Scientist: The target is a TonB C-terminal domain-containing protein from Lysobacter, with this sequence: MKTLLLCSTLLACNAAIAAPDFDARITAAKAAVATRPGFIYDTAMVPAIHHALVPCVPKGNDPARGGDFVLVADVDRSGRASNIDVRPASPLARCFARTFAALTLRPPPLVPGQARYPVVVEMLTKP

The starting nanobody is: EVQLVESGGGLVQPGGSLRLSCAASGSIYRIYSMAWYRQAPGKGRELVAGIGSRGSIYYADSVKGRFTISRDNAKNTLYLQMNSLRPEDTAVYYCAFVVRKRFTSPPKEYWGQGTLVTVSS

Modelled complex:
């Protein structure tokens, strides 16, 4: 099978590489939150997200300077995040991606056969 | 301090409708999630409907198609439109928000005091 070649040739590659694109990952994560266990998990994750953001914000400063960004990630059974991507990749977003990657989250509500749970974090840096 | 106040409960006949409101007041930097719970006598508290931190909406199977959750961000108010009410919907309804009071504060969960909904003939 020459799947990799199809990806490389025209860069149709983004879809042919099997990794879902950024918007598709957002859609999957939103669908996960629309279930009872997913809603509970999303709500319970909020304090951990905040904890990861704090080191990325200068002391005494409002995070308004970074602008908004979106993070997508996959969380495994142990609560570790992988496949982390941010858009736009501002300095604040890149810092958060590192601190988020270092978190141990609660075990996500995986269904049988699912190895990784999709999450999305929408970060508003202004009130 | 953050306070949540529910309103709109009351007595209604089966098949009727009610609209619950939950208004948040106080120091609010950001609201992350909003939900309606209910508790019938002798039962545990049940999640009825919620709006997640990214706007995704959840409904319990028992209310899907009959209840509609919505919000007004300008007023920091959550709504529950309840149609086709049944006696088993009788409960005290509570709202719960996860709120960050200031950009330096951690998010916390806040609950209202509840509003009673009674569905009987």

Colleague: Every structure and every effect on binding here is a computed prediction, not a measurement.

Scientist: Numbering sequentially along each chain, what does I to F at position 51, in the binder's CDR2, do?

Colleague: It ranks far higher and becomes the incumbent. Either side chain only grazes target F39, so local contacts don't explain the gain. Elsewhere, binder R54 picks up target V70, binder F103 trades target N61 and D62 for V57, and binder P107 leaves target P47. The larger ring may act indirectly, by changing how the loops sit.

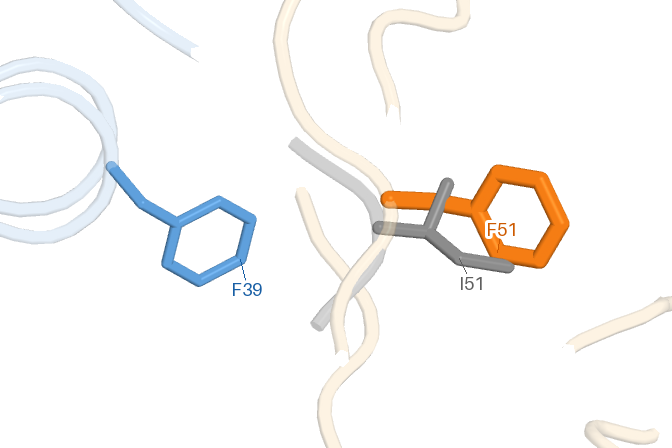
I to F at position 51 beside target F39, with the old side chain gray, the new one orange and target residues blue. Each close-up shows one of several predicted models, with close polar atoms joined by dashes; the description keeps to bonds found in a majority of the models.

Scientist: And S to T at position 53, in the same loop?

Colleague: That is expected to hurt badly. Binder S53 hydrogen-bonds to target D42 through both backbone and side chain. T53 keeps those bonds and adds packing against target D42 and V46, but other binder residues lose target K30, V57 and V70. The extra methyl may crowd a tight site.

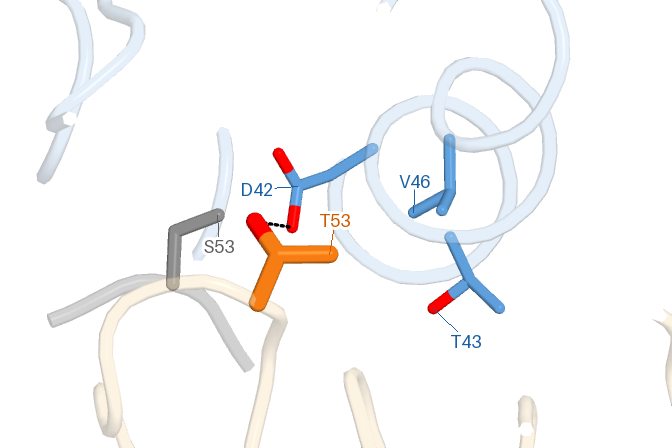
S to T at position 53 near target D42, T43 and V46, with the old binder overlaid on the new pose.

Scientist: What about Y to F at position 32, in CDR1?

Colleague: The mutant underperforms in silico. Both rings rest against target V46. Binder Y29 and S56 gain hydrogen bonds, while binder R54 loses its packing with target K30 and V70 and its salt bridge to E122. How removing a hydroxyl causes this is unclear.

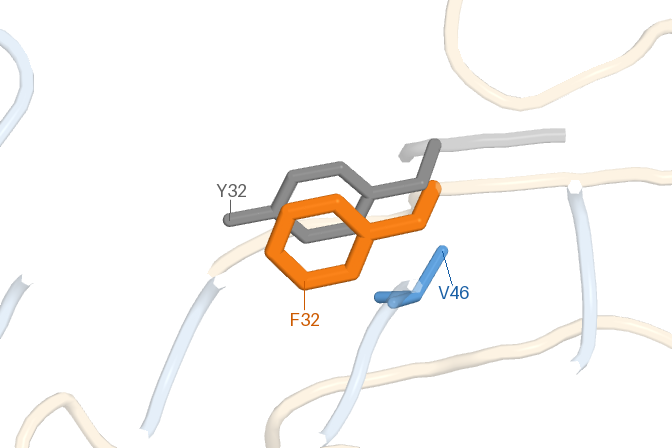
Y to F at position 32, beside target V46.

Scientist: Suppose we take F to Y at position 51?

Colleague: It ranks lower, so F51 stays. Tyrosine also just brushes target F39, and no contact change explains the drop. Its hydroxyl may be poorly accommodated within the binder.

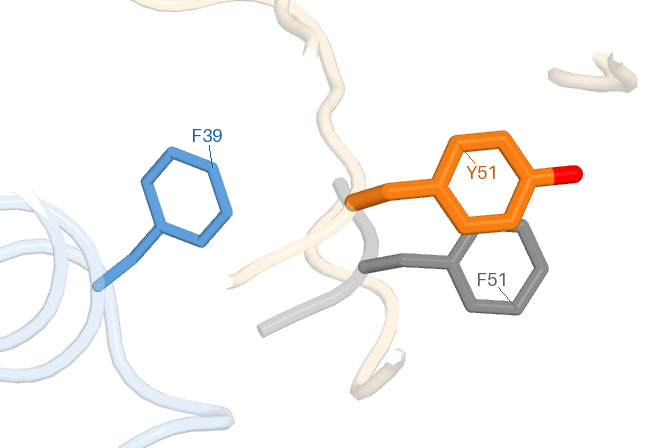
F to Y at position 51, beside target F39.

Scientist: How does T to Y at position 104, in CDR3, fare?

Colleague: It is predicted to stabilize the complex and is carried forward. Binder T104 has no consistent partner, whereas Y104 lies against target V54 and K59 and hydrogen-bonds to the backbone of V57 and P58. A long aromatic side chain with a polar tip seems to suit this mix of nonpolar surface and exposed backbone.

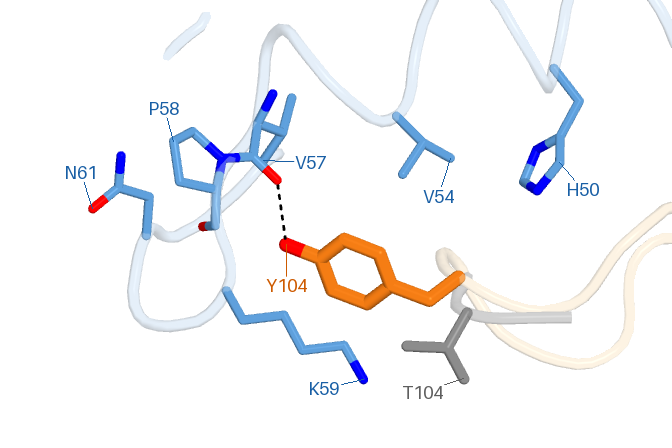
T to Y at position 104, with target V54, V57, P58 and K59.

Scientist: What happens with S to D at position 53?

Colleague: The mutant ranks far below the incumbent. Both hydrogen bonds to target D42 disappear, and binder R54 loses its hold on target K30 and its salt bridge to E122. Repulsion between the neighboring carboxylates of binder D53 and target D42 is a likely cause.

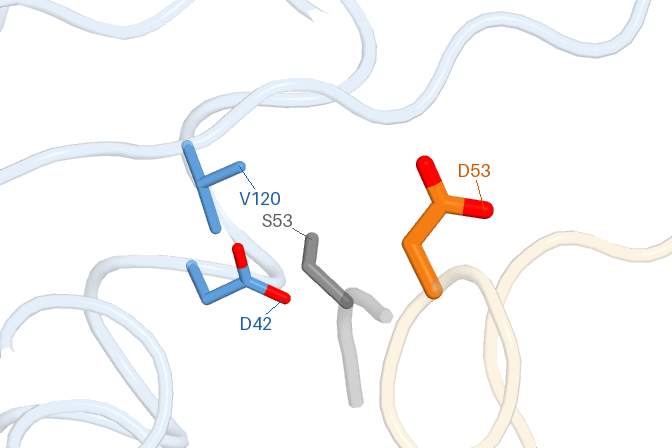
S to D at position 53, with target D42 and V120.

Scientist: And Y to R at position 58, in CDR2?

Colleague: It is predicted to destabilize the complex severely. Binder Y58 spreads across target A34, T35, R36 and F39. The mutant cannot be placed reliably, so its contacts are unknown. Losing a broad ring and bringing positive charge near target R36 could both contribute.

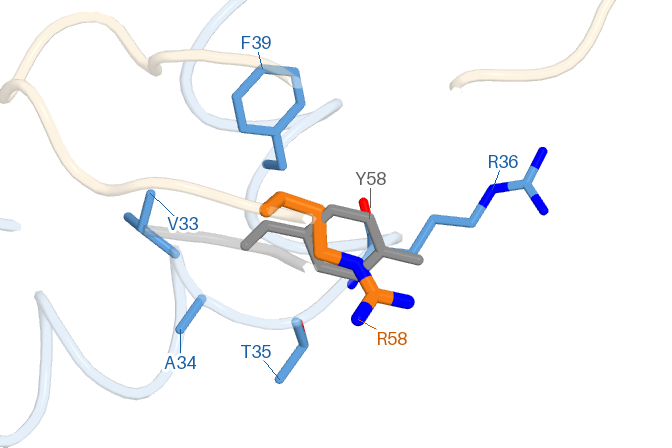
Y to R at position 58, with target A34, T35, R36 and F39.

Scientist: What if R to K at position 54 comes with Y to F at position 104?

Colleague: Together they underperform by a wide margin in silico. In CDR2, binder K54 gives up arginine's contacts with target K30, V70 and E122, stays against V120, and gains a salt bridge to D42 and a hydrogen bond to the V120 backbone. Binder F104 keeps its packing but, lacking the hydroxyl, loses the bonds to target V57 and P58. That loss plausibly matters, though neither mutation is isolated.

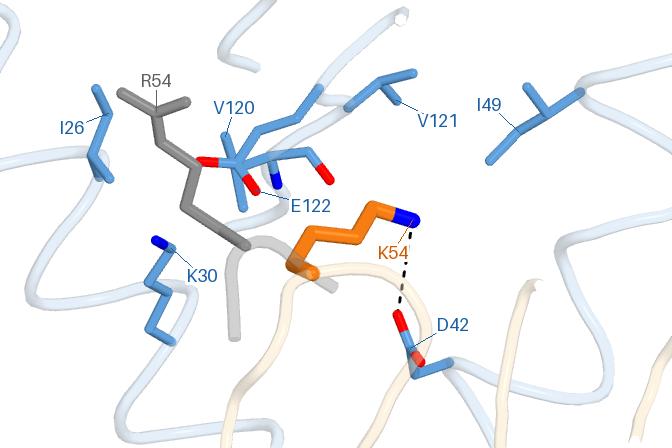
R to K at position 54, with target K30, D42, V120 and E122.

Scientist: How about Y to F at position 29 with S to R at position 53?

Colleague: The pair is expected to hurt greatly. In CDR1, binder F29 loses tyrosine's hydrogen bond to the target T125 backbone and its packing against P127. Binder R53 replaces serine's hydrogen bonds to target D42 with a salt bridge and reaches V46, I49 and V120, while binder R54 and S56 lose contacts with target K30. Arginine may be too bulky here, but either mutation could be responsible.

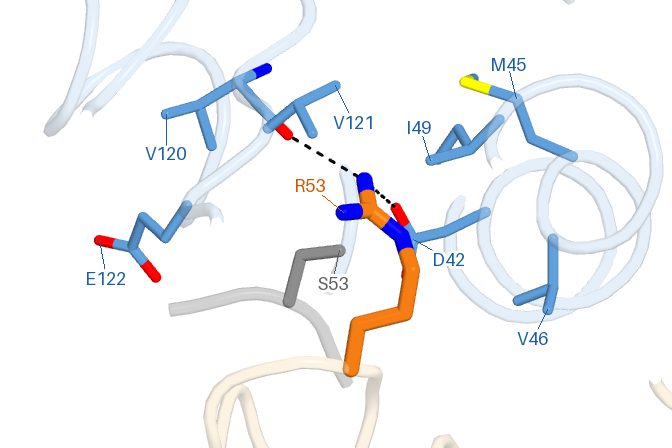
S to R at position 53, with target D42, V46, I49 and V120.

Scientist: And Y to Q at position 32 with I to G at position 57?

Colleague: This mutant ranks lower. Binder Q32 still meets target V46, and position 57, in CDR2, skims target A34 either way. Hydrogen bonds to target T43 and H50 appear elsewhere, but binder Y29 releases target T125 and P127, and binder R54 loses its backbone bond to target K30. Glycine might loosen the loop, though the two effects can't be separated.

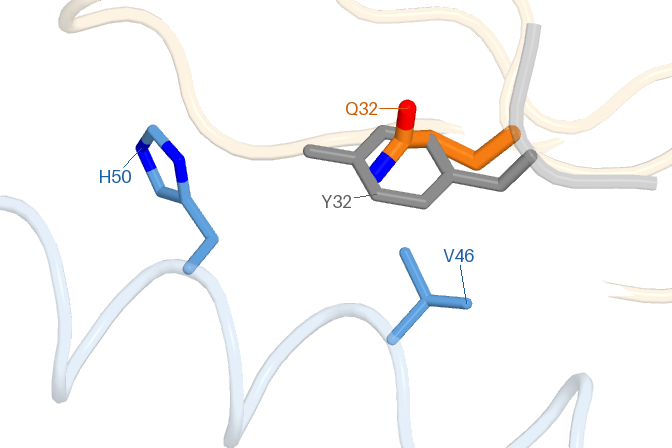
Y to Q at position 32, with target V46 and H50.

Scientist: What comes of S to G at position 33 plus Y to T at position 104?

Colleague: A large destabilization of the complex is predicted. Binder G33, in CDR1, loses serine's faint contact with target T43, and binder T104 forfeits all of tyrosine's contacts. Binder Y29 also detaches, and binder R54 shifts partners. Undoing the earlier gain at 104 probably accounts for part of the drop, with glycine's share unknown.

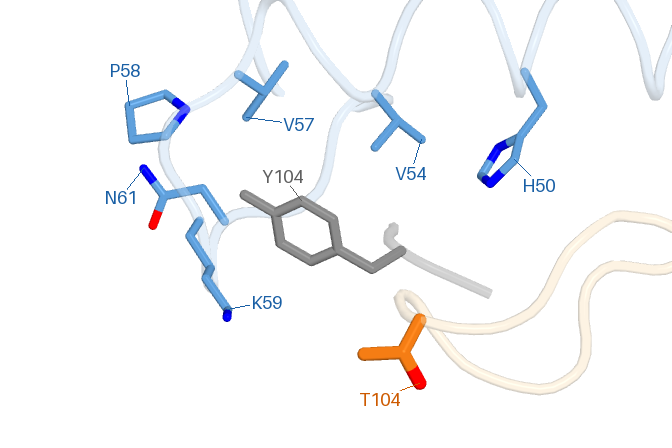
Y to T at position 104, with target V54, V57, P58 and K59.

Scientist: What about Y to N at position 32 with R to S at position 54?

Colleague: The mutant outperforms the incumbent in silico, and both mutations are kept. Binder N32 preserves the contact with target V46. Binder S54 simply rests against target E122, without arginine's salt bridge or its contacts with K30, V70 and V120. These contacts don't explain the gain, and neither mutation can take the credit alone, but the salt bridge appears dispensable in this combination.

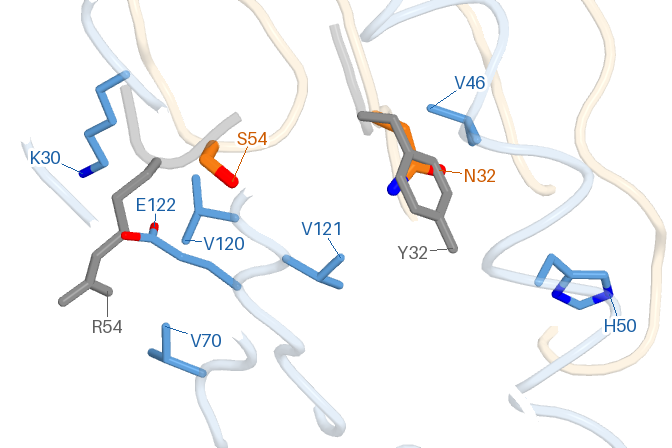
R to S at position 54 and Y to N at position 32, with target K30, V46, V120 and E122.

Scientist: And G to K at position 50, in CDR2?

Colleague: It ranks much lower. Binder G50 lies at the edge of target F39, and with lysine there is no trustworthy arrangement of the complex to inspect. There may be no room for a long, charged side chain beside that ring.

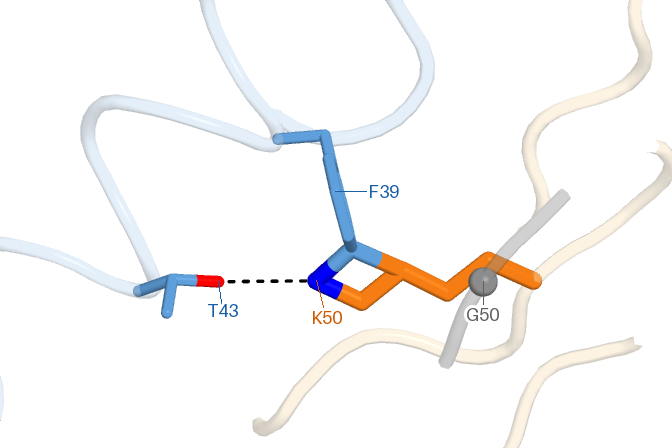
G to K at position 50, with target F39 and T43.

Scientist: How does F to T at position 103, in CDR3, compare?

Colleague: It is expected to hurt. Binder F103 covers target L53, V57 and P63, while threonine reaches only P63. Neighboring binder Y104 gains a bond to the target N61 backbone but loses V54, V57 and K59. The ring probably both covers a hydrophobic patch and positions its neighbor.

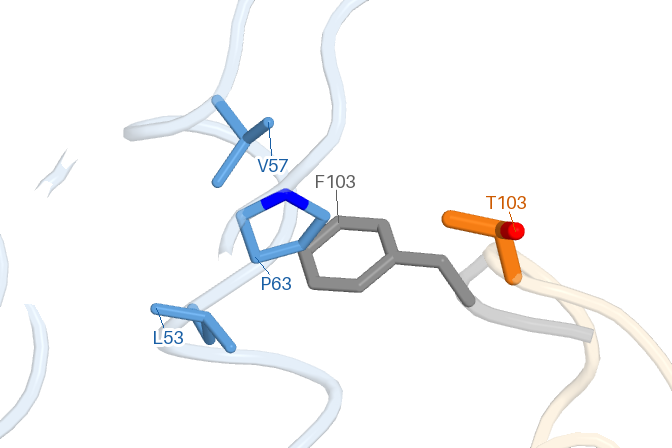
F to T at position 103, with target L53, V57 and P63.

Scientist: What does S to D at position 105 do?

Colleague: It ranks about level with the incumbent, which stays. This CDR3 residue hydrogen-bonds to target H50 through its backbone before and after, which may explain why the side chain matters little.

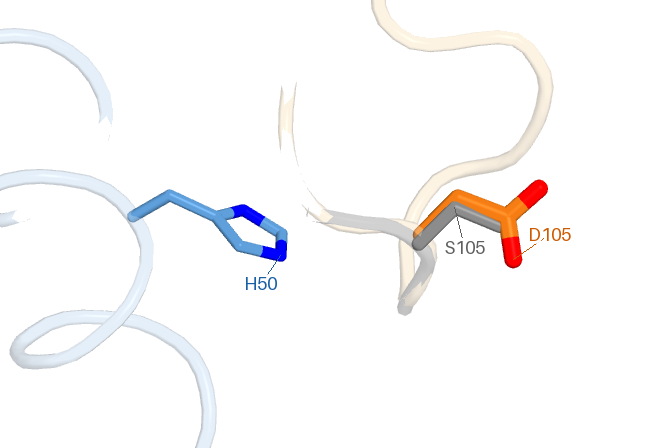
S to D at position 105, beside target H50.

Scientist: And S to N at position 105?

Colleague: Essentially no change is predicted, so S105 remains. The backbone bond to target H50 persists. Binder S54 and Y104 add bonds to the backbones of target V120 and K59, respectively, without evident benefit.

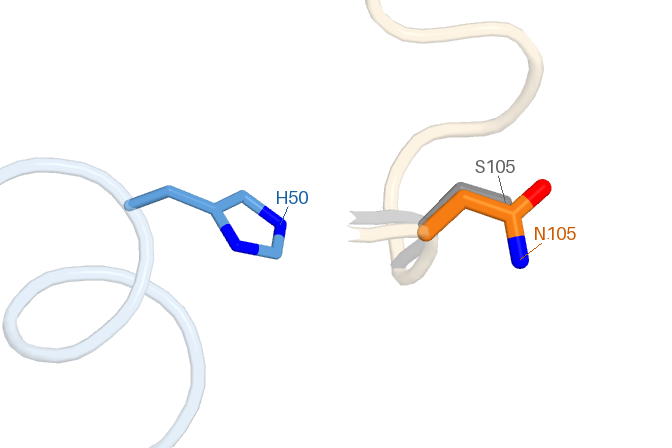
S to N at position 105, beside target H50.

Scientist: Which design is best overall?

Colleague: The one combining Y to N at position 32, I to F at position 51, R to S at position 54 and T to Y at position 104. It ranks far above the start, and its interface is predicted with confidence. Its sequence is: EVQLVESGGGLVQPGGSLRLSCAASGSIYRINSMAWYRQAPGKGRELVAGFGSSGSIYYADSVKGRFTISRDNAKNTLYLQMNSLRPEDTAVYYCAFVVRKRFYSPPKEYWGQGTLVTVSS

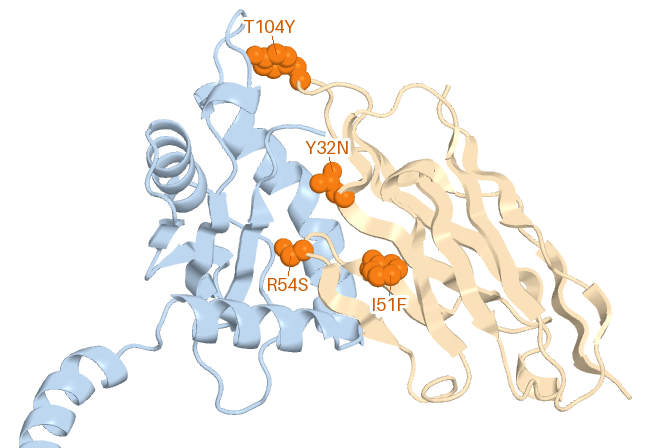
The final complex, with the target pale blue, the binder pale orange and side chains that differ from the start as orange spheres.

Scientist: So what does this target want from a binder?

Colleague: The predictions favor aromatic anchors: binder Y58 against target A34, T35, R36 and F39, binder F103 on hydrophobic target L53, V57 and P63, and binder Y104 reaching the target backbone at V57 and P58. They favor a small serine at binder position 53 to hydrogen-bond with target D42, phenylalanine at 51, and N32 with S54 as a pair. Around these, binder Y29 and R30 hold the target's C-terminal backbone, while binder V98, R100 and P107 line the target helix at V46 and H50. Binder position 105 tolerates the small polar alternatives tried.

The predictions argue against branching, negative charge or probably bulk at binder position 53, long positive side chains at 50 or 58, tyrosine at 51, phenylalanine at 32, and giving up the rings at 103 or 104.